# Tuning a minibinder against a Pseudonocardia PE domain-containing protein

The target is a PE domain-containing protein from an unclassified Pseudonocardia.

Target sequence: MTQAHEPRGTESDSLMVQVDRDNVLGICSELRYQVEQMYTALETADRNAVQPPCGDDPVSIDAARAFDAKIEQIRDVHWAHLAEIERAIGRLREAAAEYGFTNDDIEASFKAELPGMQQRHADVRAARAAAL

Starting binder: MFLDLFQEYLDEKDDLVKEIKAIIKRFQKGKGKGKISREEIEKLLRLLRKLREVPVSFAEFLSRRARRRARRRRR

Folding the sequences together gives this model.
Amino acid sequence: MTQAHEPRGTESDSLMVQVDRDNVLGICSELRYQVEQMYTALETADRNAVQPPCGDDPVSIDAARAFDAKIEQIRDVHWAHLAEIERAIGRLREAAAEYGFTNDDIEASFKAELPGMQQRHADVRAARAAAL
Amino acid sequence: MFLDLFQEYLDEKDDLVKEIKAIIKRFQKGKGKGKISREEIEKLLRLLRKLREVPVSFAEFLSRRARRRARRRRR
Repeated sequence: MTQAHEPRGTESDSLMVQVDRDNVLGICSELRYQVEQMYTALETADRNAVQPPCGDDPVSIDAARAFDAKIEQIRDVHWAHLAEIERAIGRLREAAAEYGFTNDDIEASFKAELPGMQQRHADVRAARAAAL
Repeated sequence: MFLDLFQEYLDEKDDLVKEIKAIIKRFQKGKGKGKISREEIEKLLRLLRKLREVPVSFAEFLSRRARRRARRRRR
């Protein structure tokens, strides 16, 4: 039995665009949120990539590992891009502060300490490599 | 060719990052004085969503590349 399975209102979250479009702090808040979503996706991908054991036939395993090594390189590039975007957002926040956007929602828009997350990722990968 | 697919993917993501940084720099150069259009905000959010699509395995990478090529052929 198929029902109207549209989950709910089909409107995208236009609220993210309507708020403070003339306000750099509101833009910084939305950017920070998107960066947090990127961090979550990358962290999940890193965890899922580590799960696979199971040596079966050697030839198929070697080909699969070579291709998965390429995917790991792709993930490392994504981590570098995240860091680039984080730095760009930080410069935008500094520019906003120069205009006196000092006490509004600036602190709420930059809650996450994403540089610490990048360092934790780098530490985990280094520990993994050393253990192998 | 698989190596071409990997390079194509990396080039596409690099281009996304360049566009994202350019938009953010324009916001930065405005220093809060200029208005930021709704269209640029929506574009920035679309680019960020595309950038966060990360494959976890080779099989997923191939599946995403096949879907992307199918969309290009349809226009």

Every structure here is a computed model, and every binding outcome is a prediction rather than a measurement.

## 1. K21I + L51N

Bottom line on K21I + L51N: far poorer predicted binding than the parent, meaning the best design so far. The variant has no reliable placement on the target. In the parent, binder Lys21 forms a salt bridge with target Glu84, and binder Leu51 rests against target Met38. Isoleucine cannot pair with a charge and asparagine is a poor partner for methionine, so either change could be responsible.

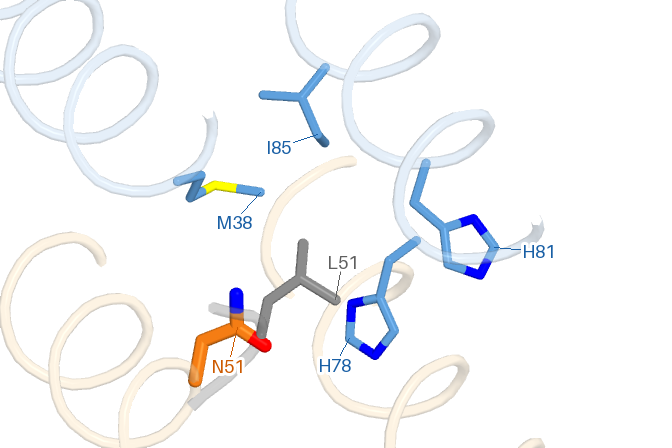
L51N laid onto the parent's pose near target Met38 and His78, with the old side chain gray, the new one orange and target residues blue. Throughout, dashed lines are the polar contacts of just the one model drawn; the discussion ignores those that don't recur across predictions.

## 2. F27E + K31N + G32M

With F27E + K31N + G32M, predicted binding deteriorates sharply, and the model finds no convincing complex. Binder Phe27 normally sits against target Ile27 and Leu92, a greasy spot likely to resist glutamate. The variant also replaces binder Lys31, which leans on target Tyr99, and adds bulk at neighboring Gly32, so the blame cannot be pinned on one change.

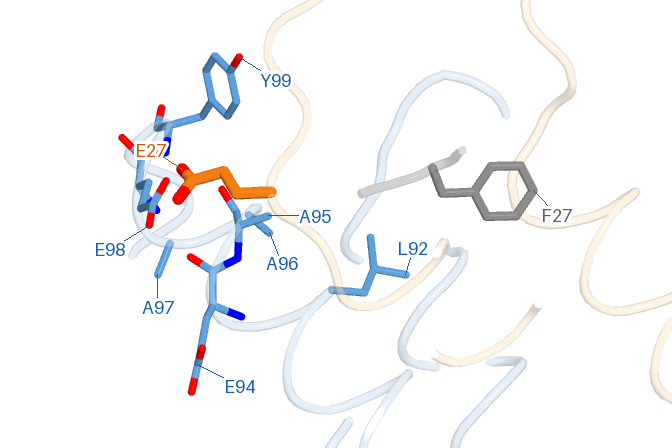
F27E laid onto the parent's pose, near target Leu92, Ala95 and Tyr99.

## 3. L51F + F58K

The L51F + F58K variant, modelled with the target, appears a much weaker binder, with no trustworthy pose. The parent's Phe58 covers target Phe67 and Ile71, and lysine would bring a charge to that nonpolar surface. Phenylalanine at binder position 51 stays hydrophobic but may be too bulky beside target Met38.

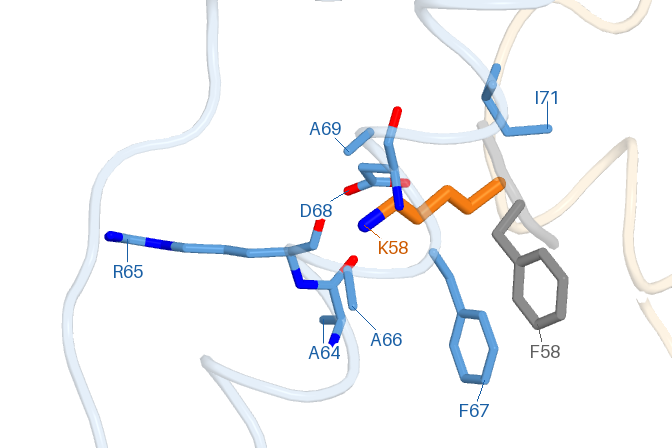
F58K laid onto the parent's pose, near target Phe67, Asp68 and Ile71.

## 4. F6N + L10R + D14E

The verdict on F6N + L10R + D14E is far poorer predicted binding, with the binder's position left uncertain. Along the parent's first helix, Phe6 contacts target Lys70, Ile71 and Ile74, Leu10 meets target Val77, and Asp14 hydrogen-bonds to target His81. Making two hydrophobic residues polar seems a likelier cause than lengthening the acid.

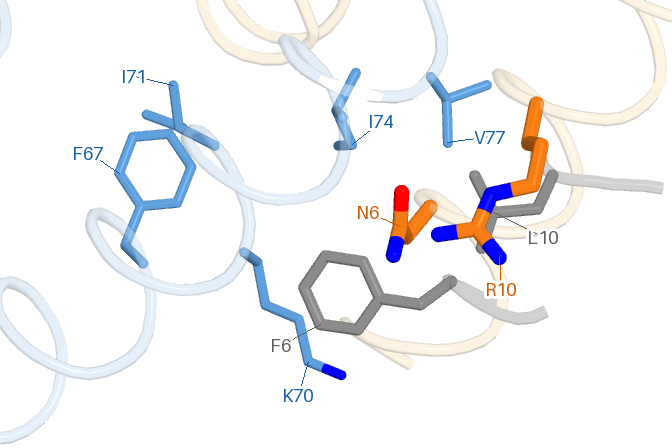
F6N and L10R, with target Phe67, Lys70, Ile71, Ile74 and Val77.

## 5. F6I + P55E

For F6I + P55E, predicted binding falls far below the parent's, and no dependable pose emerges. Binder Phe6 and Pro55 both touch target Ile74 in the parent. Isoleucine keeps position 6 hydrophobic but lacks the ring's reach, while glutamate alters both charge and backbone flexibility at position 55. This pair cannot separate those effects.

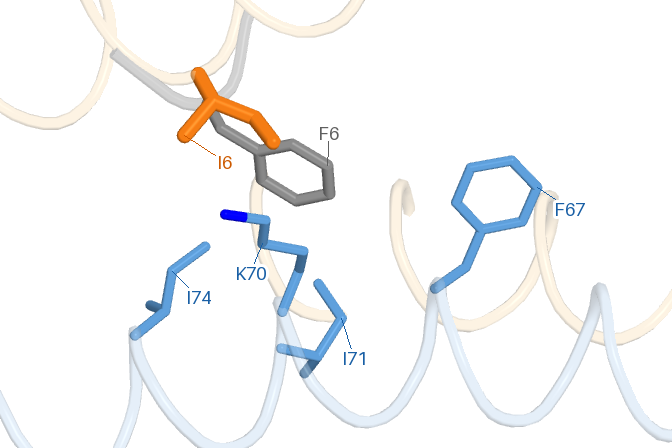
F6I laid onto the parent's pose, near target Phe67, Lys70, Ile71 and Ile74.

## 6. F2K + E53R + F58H

In the model, F2K + E53R + F58H looks like a much weaker binder and has no clear docking position. Binder Phe2 and Phe58 both meet target Phe67 in the parent, and their replacements are more polar, which probably undermines that cluster. Binder Glu53 only grazes target His78, so the effect of reversing its charge is hard to judge.

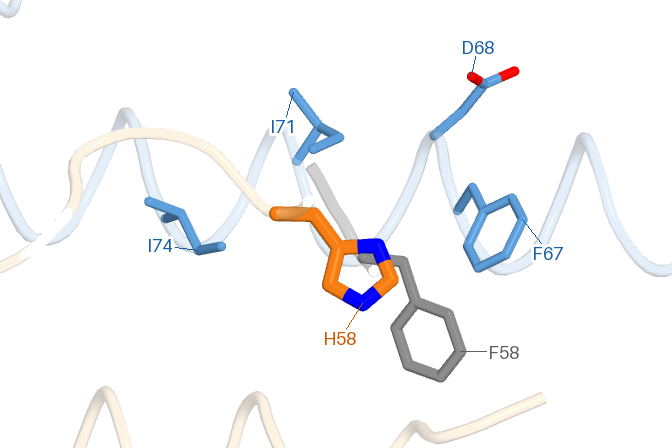
F58H, with target Phe67, Asp68, Ile71 and Ile74.

## 7. Q28E + K31V

Bottom line on Q28E + K31V: improved predicted binding. Binder Glu28 keeps glutamine's contact with target Arg91, now offering an opposite charge, and also reaches target Leu92. Binder Val31 gives up lysine's backbone hydrogen bond to target Tyr99 but nestles against both that ring and target Ala95. A new backbone hydrogen bond also joins binder Gly34 to target Val19. Charge matching and nonpolar packing may both help, and this variant becomes the parent.

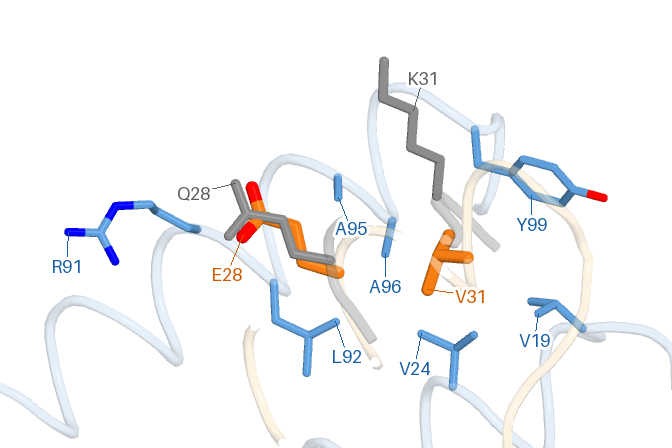
Q28E and K31V near target Arg91, Leu92, Ala95 and Tyr99, with the old binder laid onto the new pose.

## 8. Q7E + P55E + S63K

With Q7E + P55E + S63K, predicted binding improves on the parent. Binder positions 7 and 63 previously had no lasting contacts; now Glu7 forms a salt bridge with target Lys70, and Lys63 touches target Asn48. Where proline merely brushed target Ile74, binder Glu55 lies against target Met38, Leu42 and His78. The pose shifts too, so the credit cannot be divided.

All three changes carry forward. P55E was also in variant 5, which suggests that F6I or the earlier parent was the obstacle there.

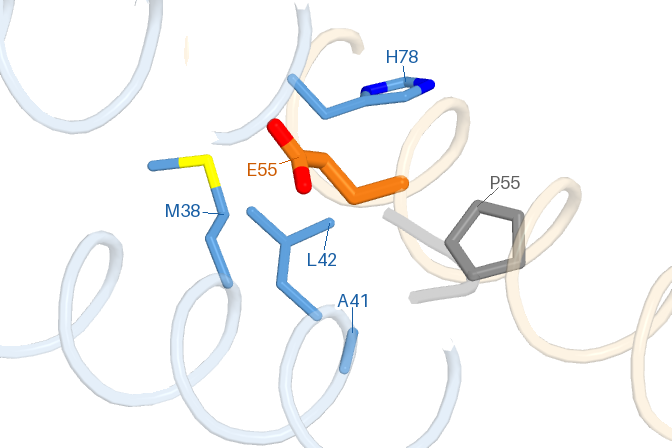
P55E among target Met38, Ala41, Leu42 and His78, with the old binder laid onto the new pose.

## 9. I41P + L44H + R69V

The modelled I41P + L44H + R69V variant is seemingly a weaker binder. Binder His44 loses leucine's contact with target Leu31. Binder Pro41 still touches target Ile27, though proline may strain the second helix. Binder Val69 stays near target Pro52 and Cys54 but drops arginine's salt bridge to target Asp68 and hydrogen bond to the Pro52 backbone. Any of these could contribute.

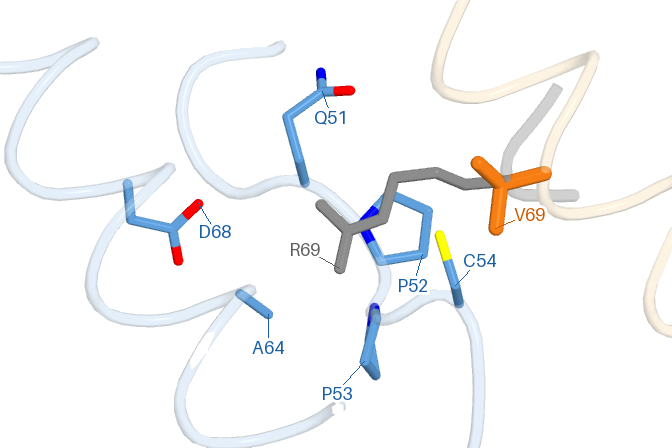
R69V, with target Gln51, Pro52, Cys54 and Asp68.

## 10. I24F + S37R + V56A

The verdict on I24F + S37R + V56A is far poorer predicted binding. Binder Ile24 fits among target Leu31, Ala88 and Leu92; phenylalanine trades Leu92 for target Ile85 and Ile89, and binder Val31 slips off target Tyr99. The ring may be too large for this site. The other changes look milder: binder position 37 still touches target Met16, and position 56 loses only a glancing contact.

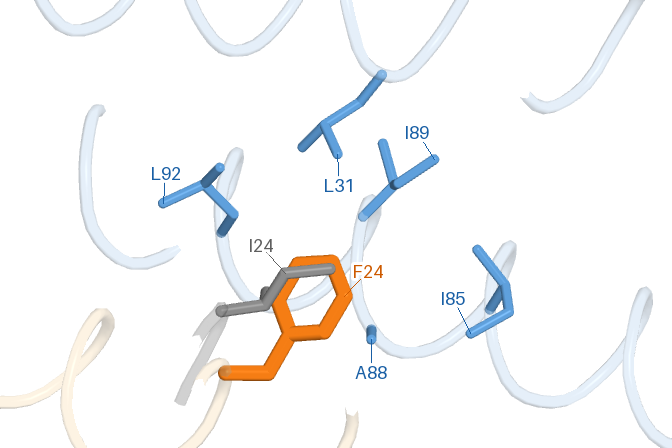
I24F, with target Leu31, Ile85, Ala88, Ile89 and Leu92.

## 11. L48A + A66V

For L48A + A66V, predicted binding is essentially unchanged, so the parent stays. Binder Ala48 keeps target Gln34 but no longer reaches target Leu31, while binder Val66 adds target Asn48 to its contact with Gln51. Either both changes are minor or a loss and a gain cancel.

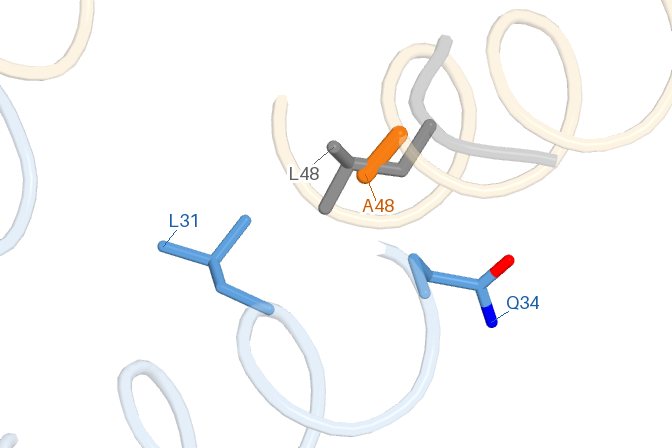
L48A, with target Leu31 and Gln34.

## 12. F58L + F61Y

Modelled on the target, F58L + F61Y seems no different as a binder and is not kept. The parent's Phe58 spans target Ala45, Ile71, Ile74, Arg75 and His78, whereas leucine retains only His78. Binder Tyr61 meets target Phe67 just as phenylalanine did. The contacts do not explain why the loss costs so little, but hydrophobicity at position 58 may matter more than the ring.

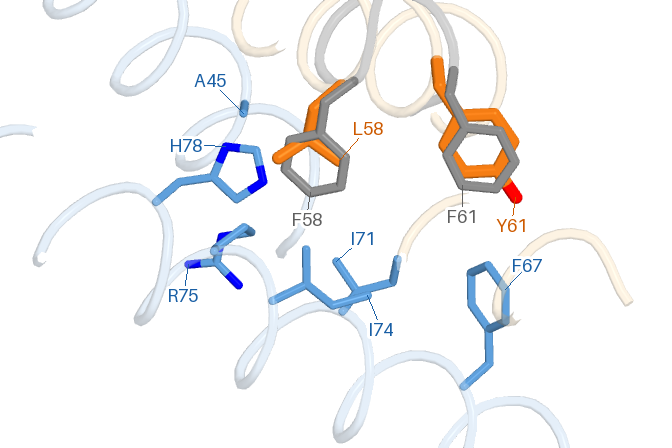
F58L and F61Y, with target Ala45, Phe67, Ile71, Ile74, Arg75 and His78.

## 13. K13Y + R69K

Bottom line on K13Y + R69K: predicted binding is unaffected, and the parent stands. Binder Tyr13 loses lysine's hydrogen bonds to target His78 and His81 but still lies against both and adds target Val77. Binder Lys69 lacks arginine's links to target Asp68 and the Pro52 backbone. Those links appear dispensable, which points toward positions 41 and 44 as the trouble in variant 9.

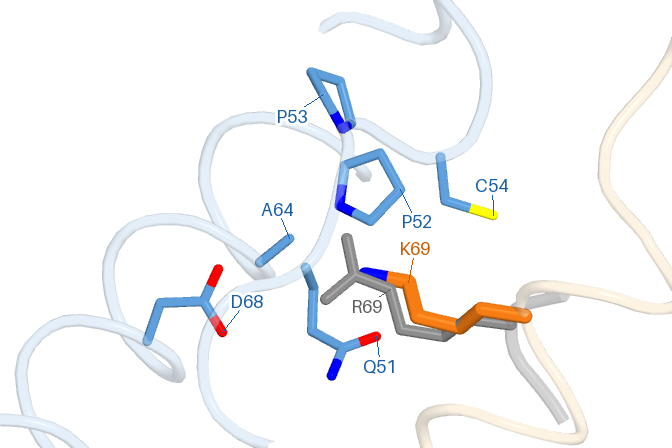
R69K, with target Gln51, Pro52, Cys54 and Asp68.

## 14. L51I + L62D

With L51I + L62D, predicted binding deteriorates. Binder Ile51 preserves the contact with target Met38. Binder Asp62 gains a salt bridge to target Arg75 but abandons leucine's packing against target Ala45, Ala49 and Ile71, and binder Phe58 and Ala59 also lose Ala45. The charge pair probably cannot repay the lost nonpolar contact.

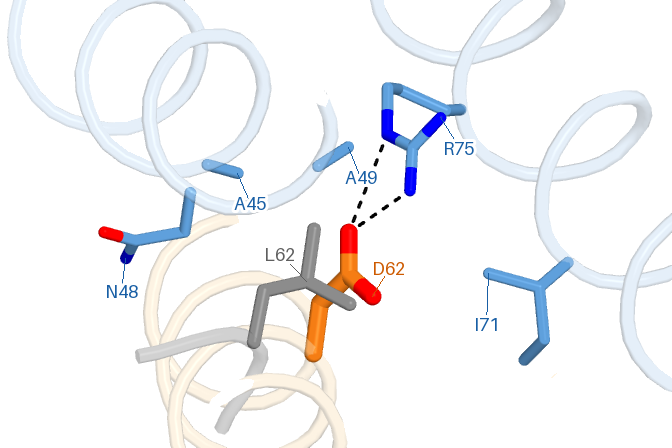
L62D, with target Ala45, Ala49, Ile71 and Arg75.

## 15. I24V + A59G + R73V

The I24V + A59G + R73V variant appears, in the model, to be a much weaker binder. Every change shortens a binder side chain. Val24 no longer reaches target Leu31, Gly59 loses target Ala41 and scarcely meets Ala45, and Val73 lets go of target Pro52. Glycine may also loosen the helix. Alongside variant 10, this suggests that position 24 is sensitive to size, though neither variant isolates it.

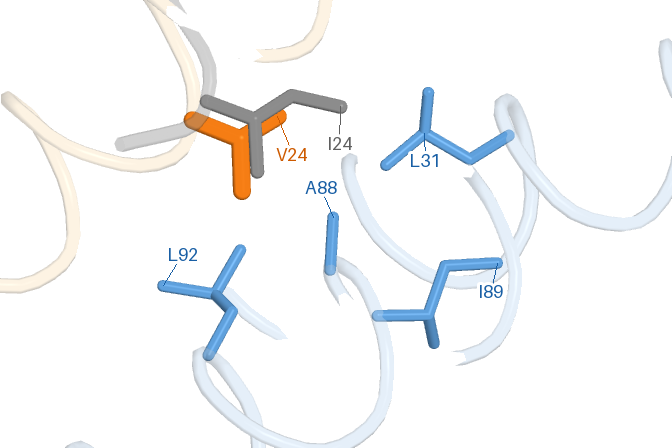
I24V, with target Leu31, Ala88, Ile89 and Leu92.

## 16. R52T + L62F

The verdict on R52T + L62F is improved predicted binding. Binder Phe62 keeps leucine's contacts with target Ala45, Ala49 and Ile71 and extends to Asn48 and Arg75. Binder Thr52 sheds arginine's packing against target Gln37 and Met38 but preserves the hydrogen bond to Gln34. Fuller coverage of the nonpolar patch is a plausible reason for the gain, although threonine may contribute. This is the new parent.

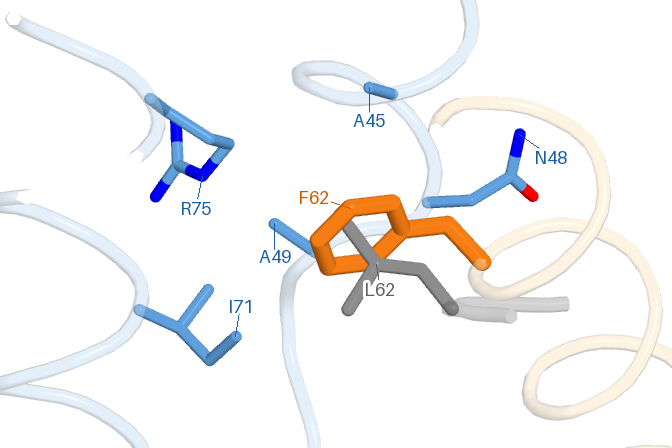
L62F, with target Ala45, Asn48, Ala49, Ile71 and Arg75.

## 17. L10T + E39K + V56K

For L10T + E39K + V56K, predicted binding declines relative to the parent. Binder Thr10 keeps target Val77 and gains a hydrogen bond to His78, but loses leucine's contact with Ile74. Binder Lys39 stays clear of the target and Lys56 only skims it, so reduced hydrophobic packing at position 10 is the most visible suspect.

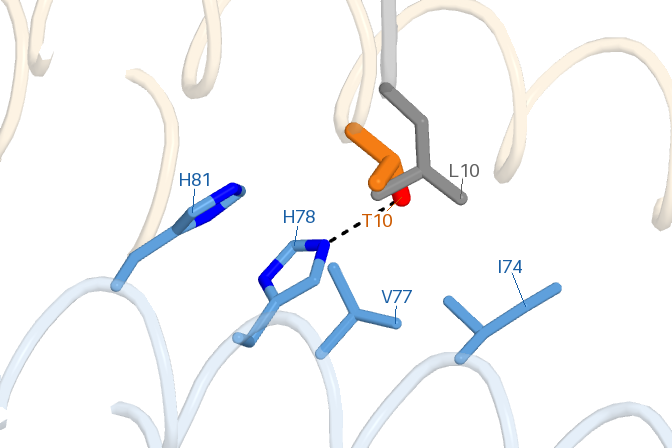
L10T, with target Ile74, Val77, His78 and His81.

## 18. L3M + I36L

The modelled L3M + I36L variant looks like a weaker binder. Binder Met3 touches the same target residues as leucine did: Phe67, Lys70 and Ile71. Loop position 36 remains marginal, near target Ile27. Binder Glu7 stops packing against target Lys70, but otherwise the contacts offer little explanation.

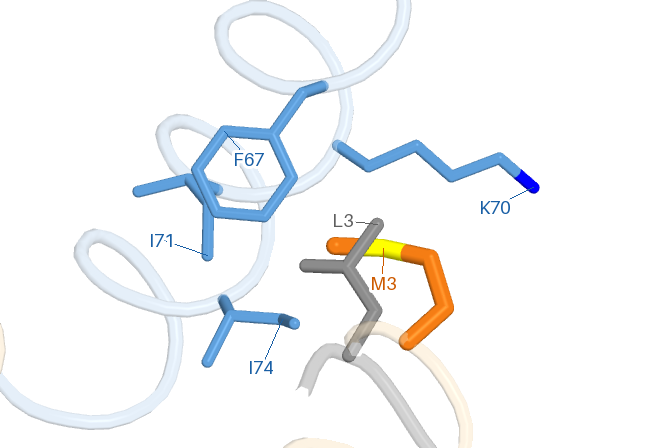
L3M, with target Phe67, Lys70, Ile71 and Ile74.

## 19. K13E + R38F + A59S

Bottom line on K13E + R38F + A59S: far poorer predicted binding. Binder Glu13 still engages target His78 and His81. Binder Phe38 reaches target Leu15 and Val17, where arginine had no stable partner, and binder Ser59 swaps target Thr44 for Ala45. Binder Phe62 loses target Asn48, but these contacts do not account for so large a drop.

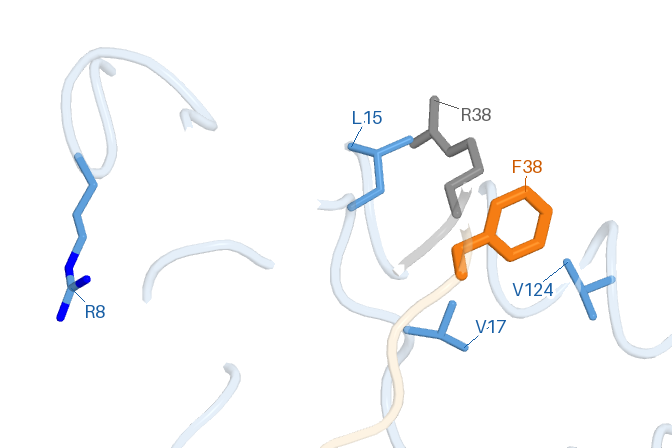
R38F, with target Arg8, Leu15, Val17 and Val124.

## What the target wants

The best design is variant 16, carrying Q7E + Q28E + K31V + R52T + P55E + L62F + S63K. It has a confidently modelled interface and is predicted to bind far better than the start.

Final binder: MFLDLFEEYLDEKDDLVKEIKAIIKRFEKGVGKGKISREEIEKLLRLLRKLTEVEVSFAEFFKRRARRRARRRRR

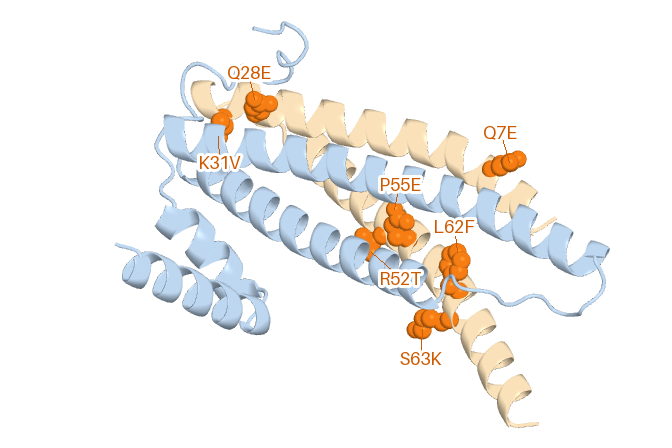
The final complex, with the target pale blue, the binder pale orange and the side chains that differ from the start as orange spheres.

The predictions favor two binder helices with a long hydrophobic face, though every lesson comes from changes made in combination. At one end, binder Phe2, Leu3, Phe6 and Leu10 cover target Phe67, Ile71, Ile74 and Val77. Alongside them, binder position 58 suits phenylalanine or leucine, and position 62 favors phenylalanine over the target's Ala45, Ala49 and Ile71. Binder Leu51 meets target Met38 midway. At the other end, binder Ile24, Phe27, Val31, Ile41 and Leu44 cover target Ile27, Leu31, Leu92 and Tyr99.

Around that face, the models favor matched polar partners: binder Glu7, Lys21 and Glu28 pair with target Lys70, Glu84 and Arg91, respectively, while binder Thr52 and Glu55 hydrogen-bond to target Gln34 and His78.

The predictions argue against polar or charged replacements on the hydrophobic face, even when they earn a hydrogen bond or salt bridge. They also discourage resizing binder Ile24, replacing Ala59 with glycine or serine, and introducing proline at position 41.